# Side-chain choices in a minibinder for a Rieske domain protein

The starting design is a 76-residue minibinder that lays its second strand alongside a strand of its target, a Rieske domain-containing protein from Cytophagales. All structures and outcomes here are predictions, with no affinity measurements behind them.

Target sequence: MAKKELKWYKIFASTEDANKQVPLNTTKRARIGTQKVCIAHTSEGFFAVDDECTHMRASLTNGRLNNFSEVVCPWHDYRFCLKTGAEKSGKNTTPLETHKIEEREDGIYLGLYKNPKPPQRDEFSY

Starting design: QERLFRLARRAARAFLLREVGTDDFDLQLKIVNSPDAESGTPVALDDGSGDPSRITAYFYVLADGRPVFVQARPRQ

Structure prediction before any mutation:
Amino acid sequence: MAKKELKWYKIFASTEDANKQVPLNTTKRARIGTQKVCIAHTSEGFFAVDDECTHMRASLTNGRLNNFSEVVCPWHDYRFCLKTGAEKSGKNTTPLETHKIEEREDGIYLGLYKNPKPPQRDEFSY
Amino acid sequence: QERLFRLARRAARAFLLREVGTDDFDLQLKIVNSPDAESGTPVALDDGSGDPSRITAYFYVLADGRPVFVQARPRQ
Repeated sequence: MAKKELKWYKIFASTEDANKQVPLNTTKRARIGTQKVCIAHTSEGFFAVDDECTHMRASLTNGRLNNFSEVVCPWHDYRFCLKTGAEKSGKNTTPLETHKIEEREDGIYLGLYKNPKPPQRDEFSY
Repeated sequence: QERLFRLARRAARAFLLREVGTDDFDLQLKIVNSPDAESGTPVALDDGSGDPSRITAYFYVLADGRPVFVQARPRQ
């Protein structure tokens, strides 16, 4: 039985780098393999959520942030709490998955649960 | 050491051309002792614009069997 493992990916070289790449009140999309994550910078810090809105899979990186640390989907204005993933406008949709961010001595890291990687042959096939 | 970085830079530009479609990036390289293979999965940061020259990428390449960490940033 394969089970997912928590893996850490460096996404910024430092806090200074993070502030430069994702200024306050902006977002950036991180892509790691097939997984897409919206990184959001609010007055409360950096947050990470799945990039696809659970309604119709619009990219939340193309949306907006508000003063309540919520990301607003650009298509139908679904609002998701960046801390919990819960939709806040009273609509009945699946919450976003949230992901961990850690500040370390050598950078800022994103935590993702991944399946164990198989032996290398398939990665180098075209 | 000089040769290692030359090889790594060449490998990094080949990777970027293959995976992104352009190698027109500023590269910064750092030799690492023991990268986590899963943590070495390439990371791409973008603004959703669809312009591949505006991404920032983090990845590893092998040069003479040594892992080299690459930061590729948009040119100014």

Binder Ala44 and Asp46 form backbone hydrogen bonds with target Arg31 and Arg29, respectively. Beside them, binder Val43 and Leu45 cover a largely hydrophobic target patch that includes Tyr9, Ile11, Phe12, Ala30 and Ile32.

## 1. Leu45Tyr

Binder Leu45 rests against target Ile11, Phe12, Lys28 and Ala30. What happens with tyrosine here?

The predicted effect is negative, and the variant cannot be placed reliably on the target. A bulkier ring with a polar tip probably fits this patch poorly.

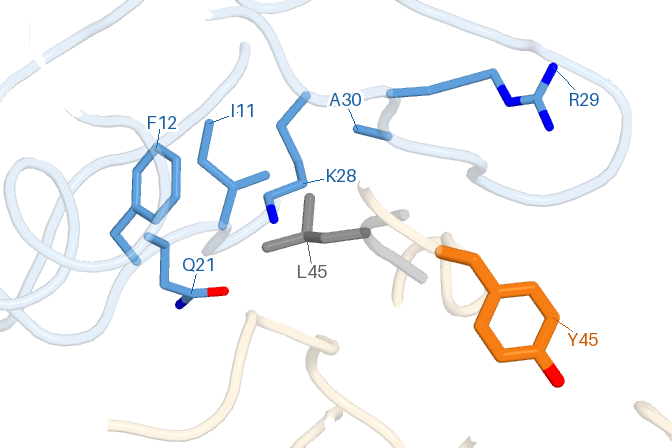
Leu45Tyr is laid onto the earlier pose, with the old side chain gray, the new one orange and target residues, including Ile11, Phe12 and Ala30, blue. Here and below, any dashes link polar atoms that lie close in one sampled model; some don't hold up in repeat predictions, and the text doesn't count them.

## 2. Ala44Glu

Binder Ala44 pairs with target Arg31 through the backbone. How does glutamate fare beside that positive residue?

It underperforms the starting design in silico. No dependable binding arrangement emerges. Glutamate's modest preference for strands may count for more than any attraction to the arginine.

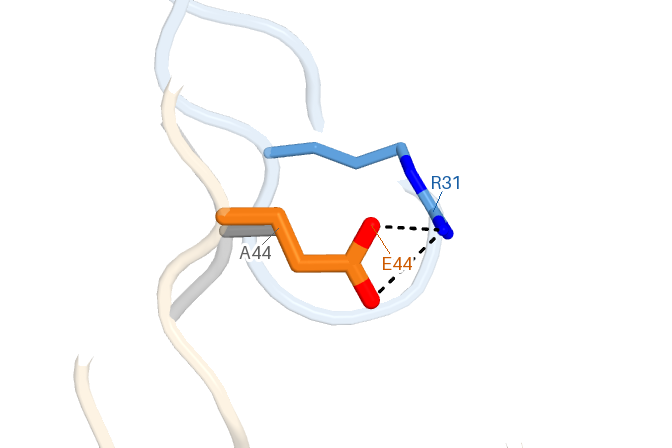
Ala44Glu is shown beside target Arg31.

## 3. Pro42Phe

Binder Pro42, in the loop before the second strand, only grazes target Arg31, Ile32 and Gly33. What does phenylalanine do there?

The variant is inferior by the score, and its placement is uncertain. Proline's rigidity may help set the path into the strand despite its slight contact.

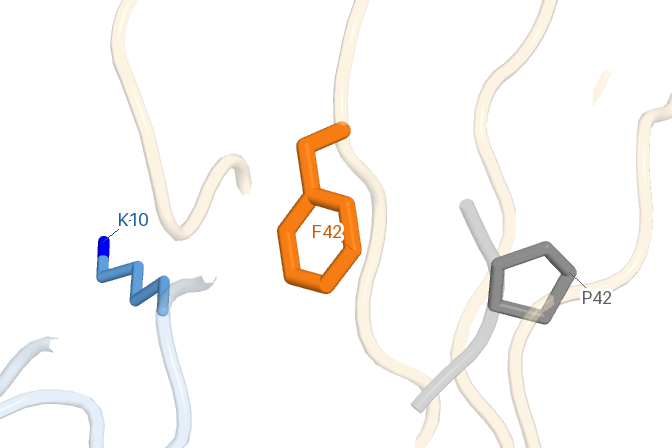
Pro42Phe is overlaid on the earlier pose near target Lys10.

## 4. Asp47Leu

In the loop after that strand, binder Asp47 brushes target Lys28, Thr61 and Asn62. How does leucine compare?

This replacement has a negative predicted effect. There is no trustworthy complex to inspect, but a hydrophobic side chain plausibly suits these polar surroundings less well.

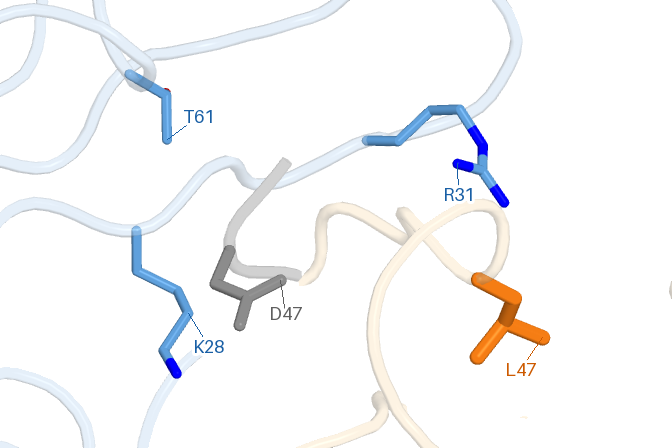
Asp47Leu is superimposed on the earlier pose with target Lys28, Arg31 and Thr61.

## 5. Leu45Thr

What if binder Leu45, lying against target Ile11, Phe12, Lys28 and Ala30, becomes the smaller, strand-favoring threonine?

Threonine underperforms in silico, so the starting design remains the running best. The binder's position is unresolved; threonine is probably too short and polar to cover the patch.

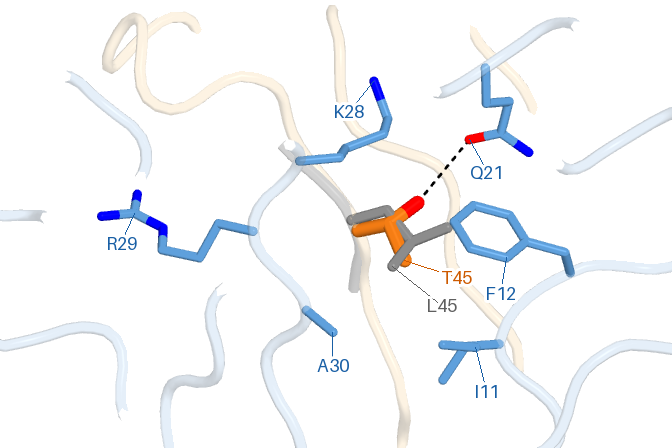
Leu45Thr appears among target Ile11, Phe12, Lys28 and Ala30.

## 6. Tyr58Val

On the third strand, binder Tyr58 touches target Ile11 and hydrogen-bonds to Asp17 and Gln21. What follows from valine here?

The variant is superior by the score and becomes the running best. Val58 keeps the Ile11 contact and gives up the hydrogen bonds. Those bonds may have contributed little, while a compact, beta-branched residue may support the strand.

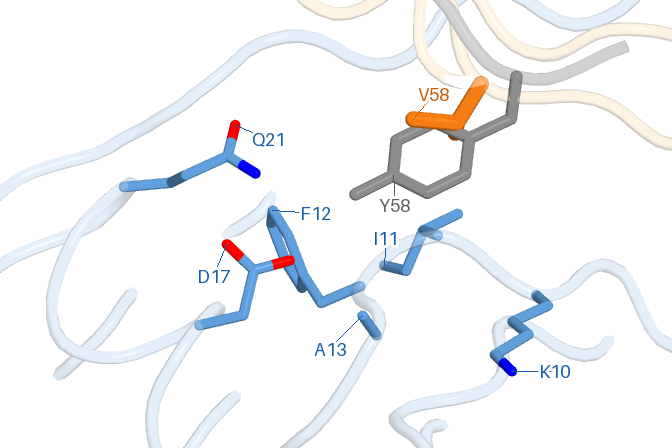
Tyr58Val is shown with target Ile11, Asp17 and Gln21.

## 7. Asp46Trp

Binder Asp46 meets target Arg29 through backbone pairing, close packing and a salt bridge. With Val58 carried forward, how does tryptophan fare at position 46?

The predicted effect is strongly negative, and no convincing docked arrangement results. Tryptophan cannot form the salt bridge, and its bulk may also disturb the strand pairing.

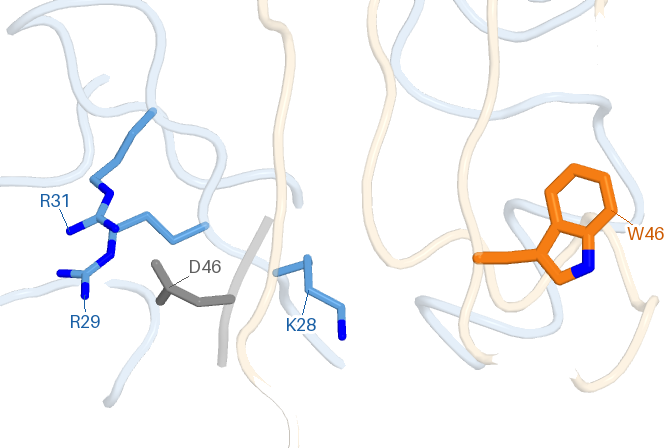
Asp46Trp is laid onto the earlier pose beside target Lys28, Arg29 and Arg31.

## 8. Asp46Gln

What if binder Asp46, the charge partner of target Arg29, instead becomes polar but neutral glutamine?

It is inferior to the running best by the score. Gln46 retains the backbone bond but loses the salt bridge and packing with Arg29, and binder Thr41 loses contact with target Ile32. Together with step 7, this suggests that the negative charge matters.

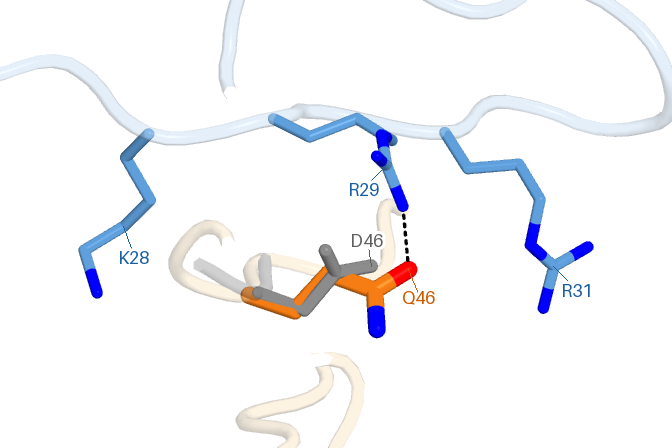
Asp46Gln appears with target Lys28, Arg29 and Arg31.

## 9. Asp47Leu

Binder Asp47 still makes only glancing contact with target Lys28, Thr61 and Asn62. What does leucine do now that the binder carries Val58?

It underperforms by a wide margin in silico, again without a reliable placement. As in step 4, the loop seems to prefer a polar or acidic residue, though the contacts do not explain the larger drop.

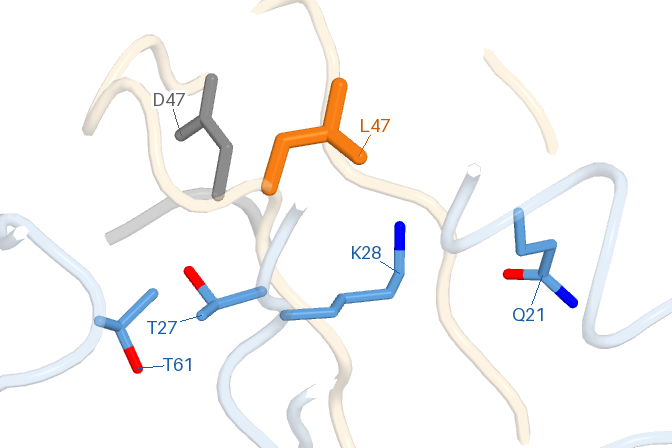
Asp47Leu is shown near target Gln21, Thr27, Lys28 and Thr61.

## 10. Leu45Lys

In the running best, binder Leu45 sits against target Phe12, Lys28 and Ala30. How does long, flexible lysine compare?

Lysine is far inferior by the score, leaving the binding geometry uncertain. It would probably bring a positive charge into a hydrophobic patch beside target Lys28. All three replacements tried here point to a need for a medium-sized, nonpolar side chain.

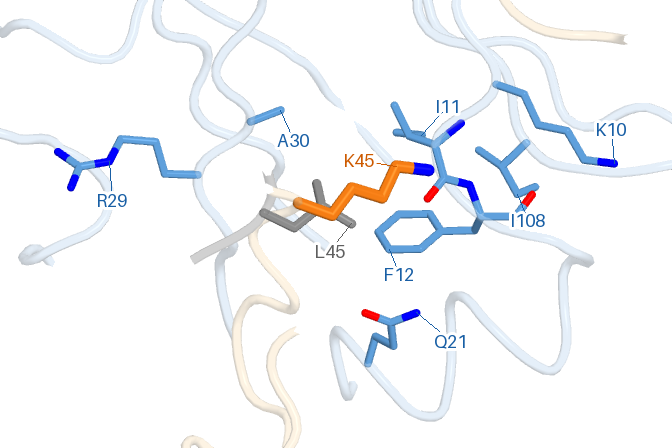
Leu45Lys is overlaid on the earlier pose among target Ile11, Phe12, Arg29 and Ala30.

## 11. Ala44Val

Binder Ala44 now both pairs with the backbone of target Arg31 and rests against that residue. What is the effect of valine?

The predicted effect is positive, and Val44 joins Val58 in the running best. The Arg31 contacts persist, while binder Glu38 gains contact with target Tyr9. Valine favors strands more than alanine or glutamate does, so it may steady the pairing.

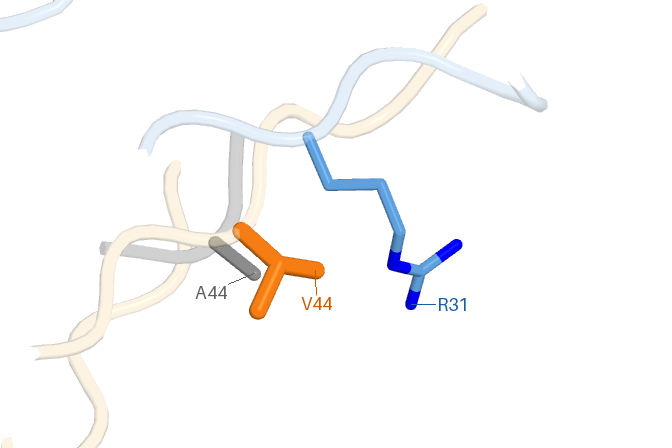
Ala44Val is shown beside target Arg31.

## 12. Tyr60Val

Binder Tyr60, on the third strand, leans on target Lys10. What happens when it becomes valine?

The variant greatly outperforms the running best in silico and takes its place. Val60 has no consistent target contact, but binder Lys30 now meets target Ala13, and binder Asn33 gains packing and a backbone hydrogen bond with target Asp106. Removing the ring may let nearby parts of the binder settle closer.

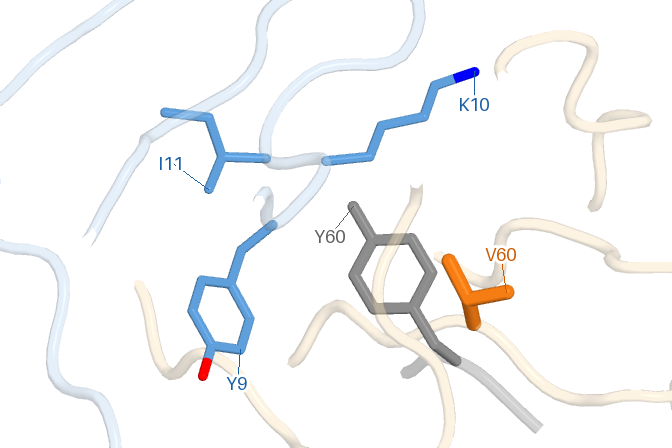
Tyr60Val appears with target Tyr9, Lys10 and Ile11.

## 13. Arg18Asp

On the first helix, binder Arg18 now forms a salt bridge with target Glu123. What does reversing its charge do?

The predicted effect is roughly neutral, and Arg18 stays. Asp18 makes no lasting target contact, which suggests that this salt bridge adds little.

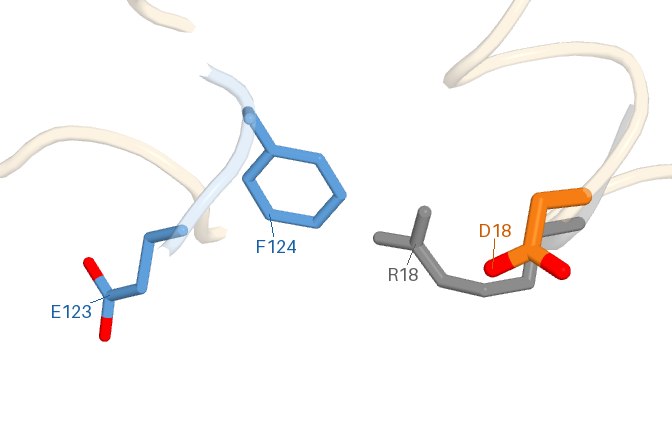
Arg18Asp is shown with target Glu123 and Phe124.

## 14. Val32Met

Binder Val32, in a loop, lies just within reach of target Lys10, Asp106 and Tyr109. How does the longer methionine fare?

It underperforms the running best in silico. Met32 presses against Lys10 and Tyr109, and binder Ala37 also reaches Tyr109. However, binder Lys30 and Asp36 lose contact with target Ala13 and Trp8, respectively, and binder Ser34 loses its hydrogen bond to target Arg104. The added length probably shifts the loop, costing more than it gains.

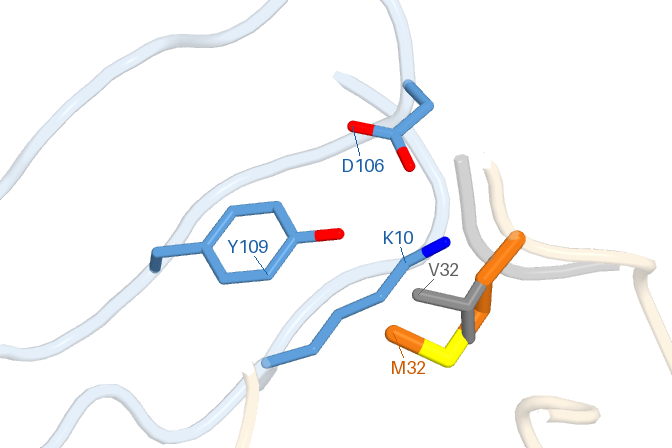
Val32Met appears among target Lys10, Asp106 and Tyr109.

## 15. Asn33Leu

In the same loop, binder Asn33 lies against target Asp106 and makes a backbone hydrogen bond to it. What follows from leucine?

The two designs are about level by the score, so Asn33 is kept. Leu33 preserves the same interactions, probably because they depend little on the side chain.

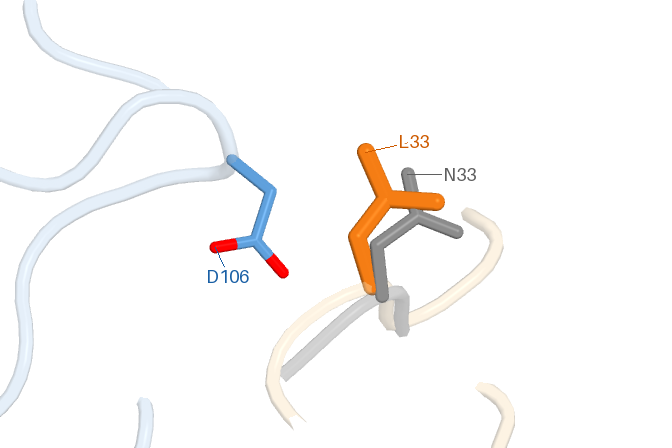
Asn33Leu is shown beside target Asp106.

## 16. Phe15Met

Binder Phe15, on the first helix, rests on target Phe124. How does methionine compare?

It performs about equally in silico and is not carried forward. Met15 only skims Phe124, suggesting that this aromatic contact is a minor contributor.

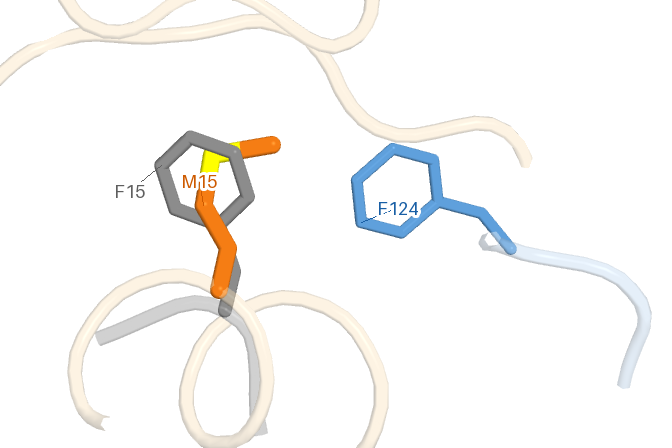
Phe15Met is shown beside target Phe124.

## What the predictions favor

The overall best design is Ala44Val/Tyr58Val/Tyr60Val, far superior to the start by the score.

Its sequence: QERLFRLARRAARAFLLREVGTDDFDLQLKIVNSPDAESGTPVVLDDGSGDPSRITAVFVVLADGRPVFVQARPRQ

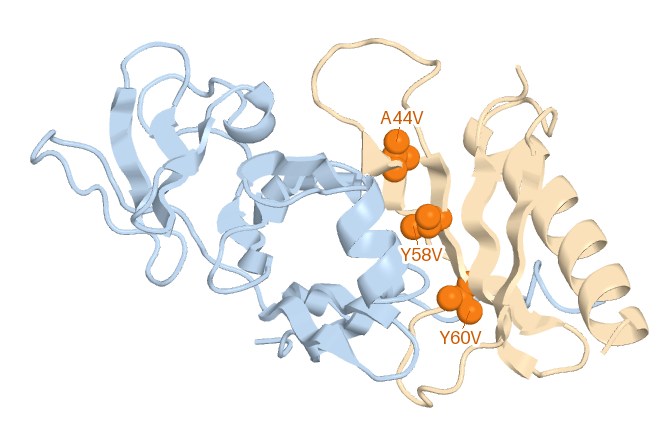
The whole final complex shows the target in pale blue, the binder in pale orange and the side chains that differ from the start as orange spheres.

The predictions favor an interface built on the binder's second strand: valine at 44 pairing with target Arg31, leucine at 45 on the hydrophobic patch, and aspartate at 46 opposite target Arg29. Binder Pro42 and Asp47 are worth keeping despite their light contacts, and valine is preferred to tyrosine at 58 and 60. Binder Ser34, Asp36, Glu38, Val43 and Phe69 also engage the target in the model, although no step tests them. Binder positions 15, 18 and 33 each tolerate the one replacement tried.

The predictions argue against glutamate at binder position 44; bulky, polar or charged residues at 45; removing the acid at 46 or 47; and methionine at 32, where new local packing comes with losses elsewhere.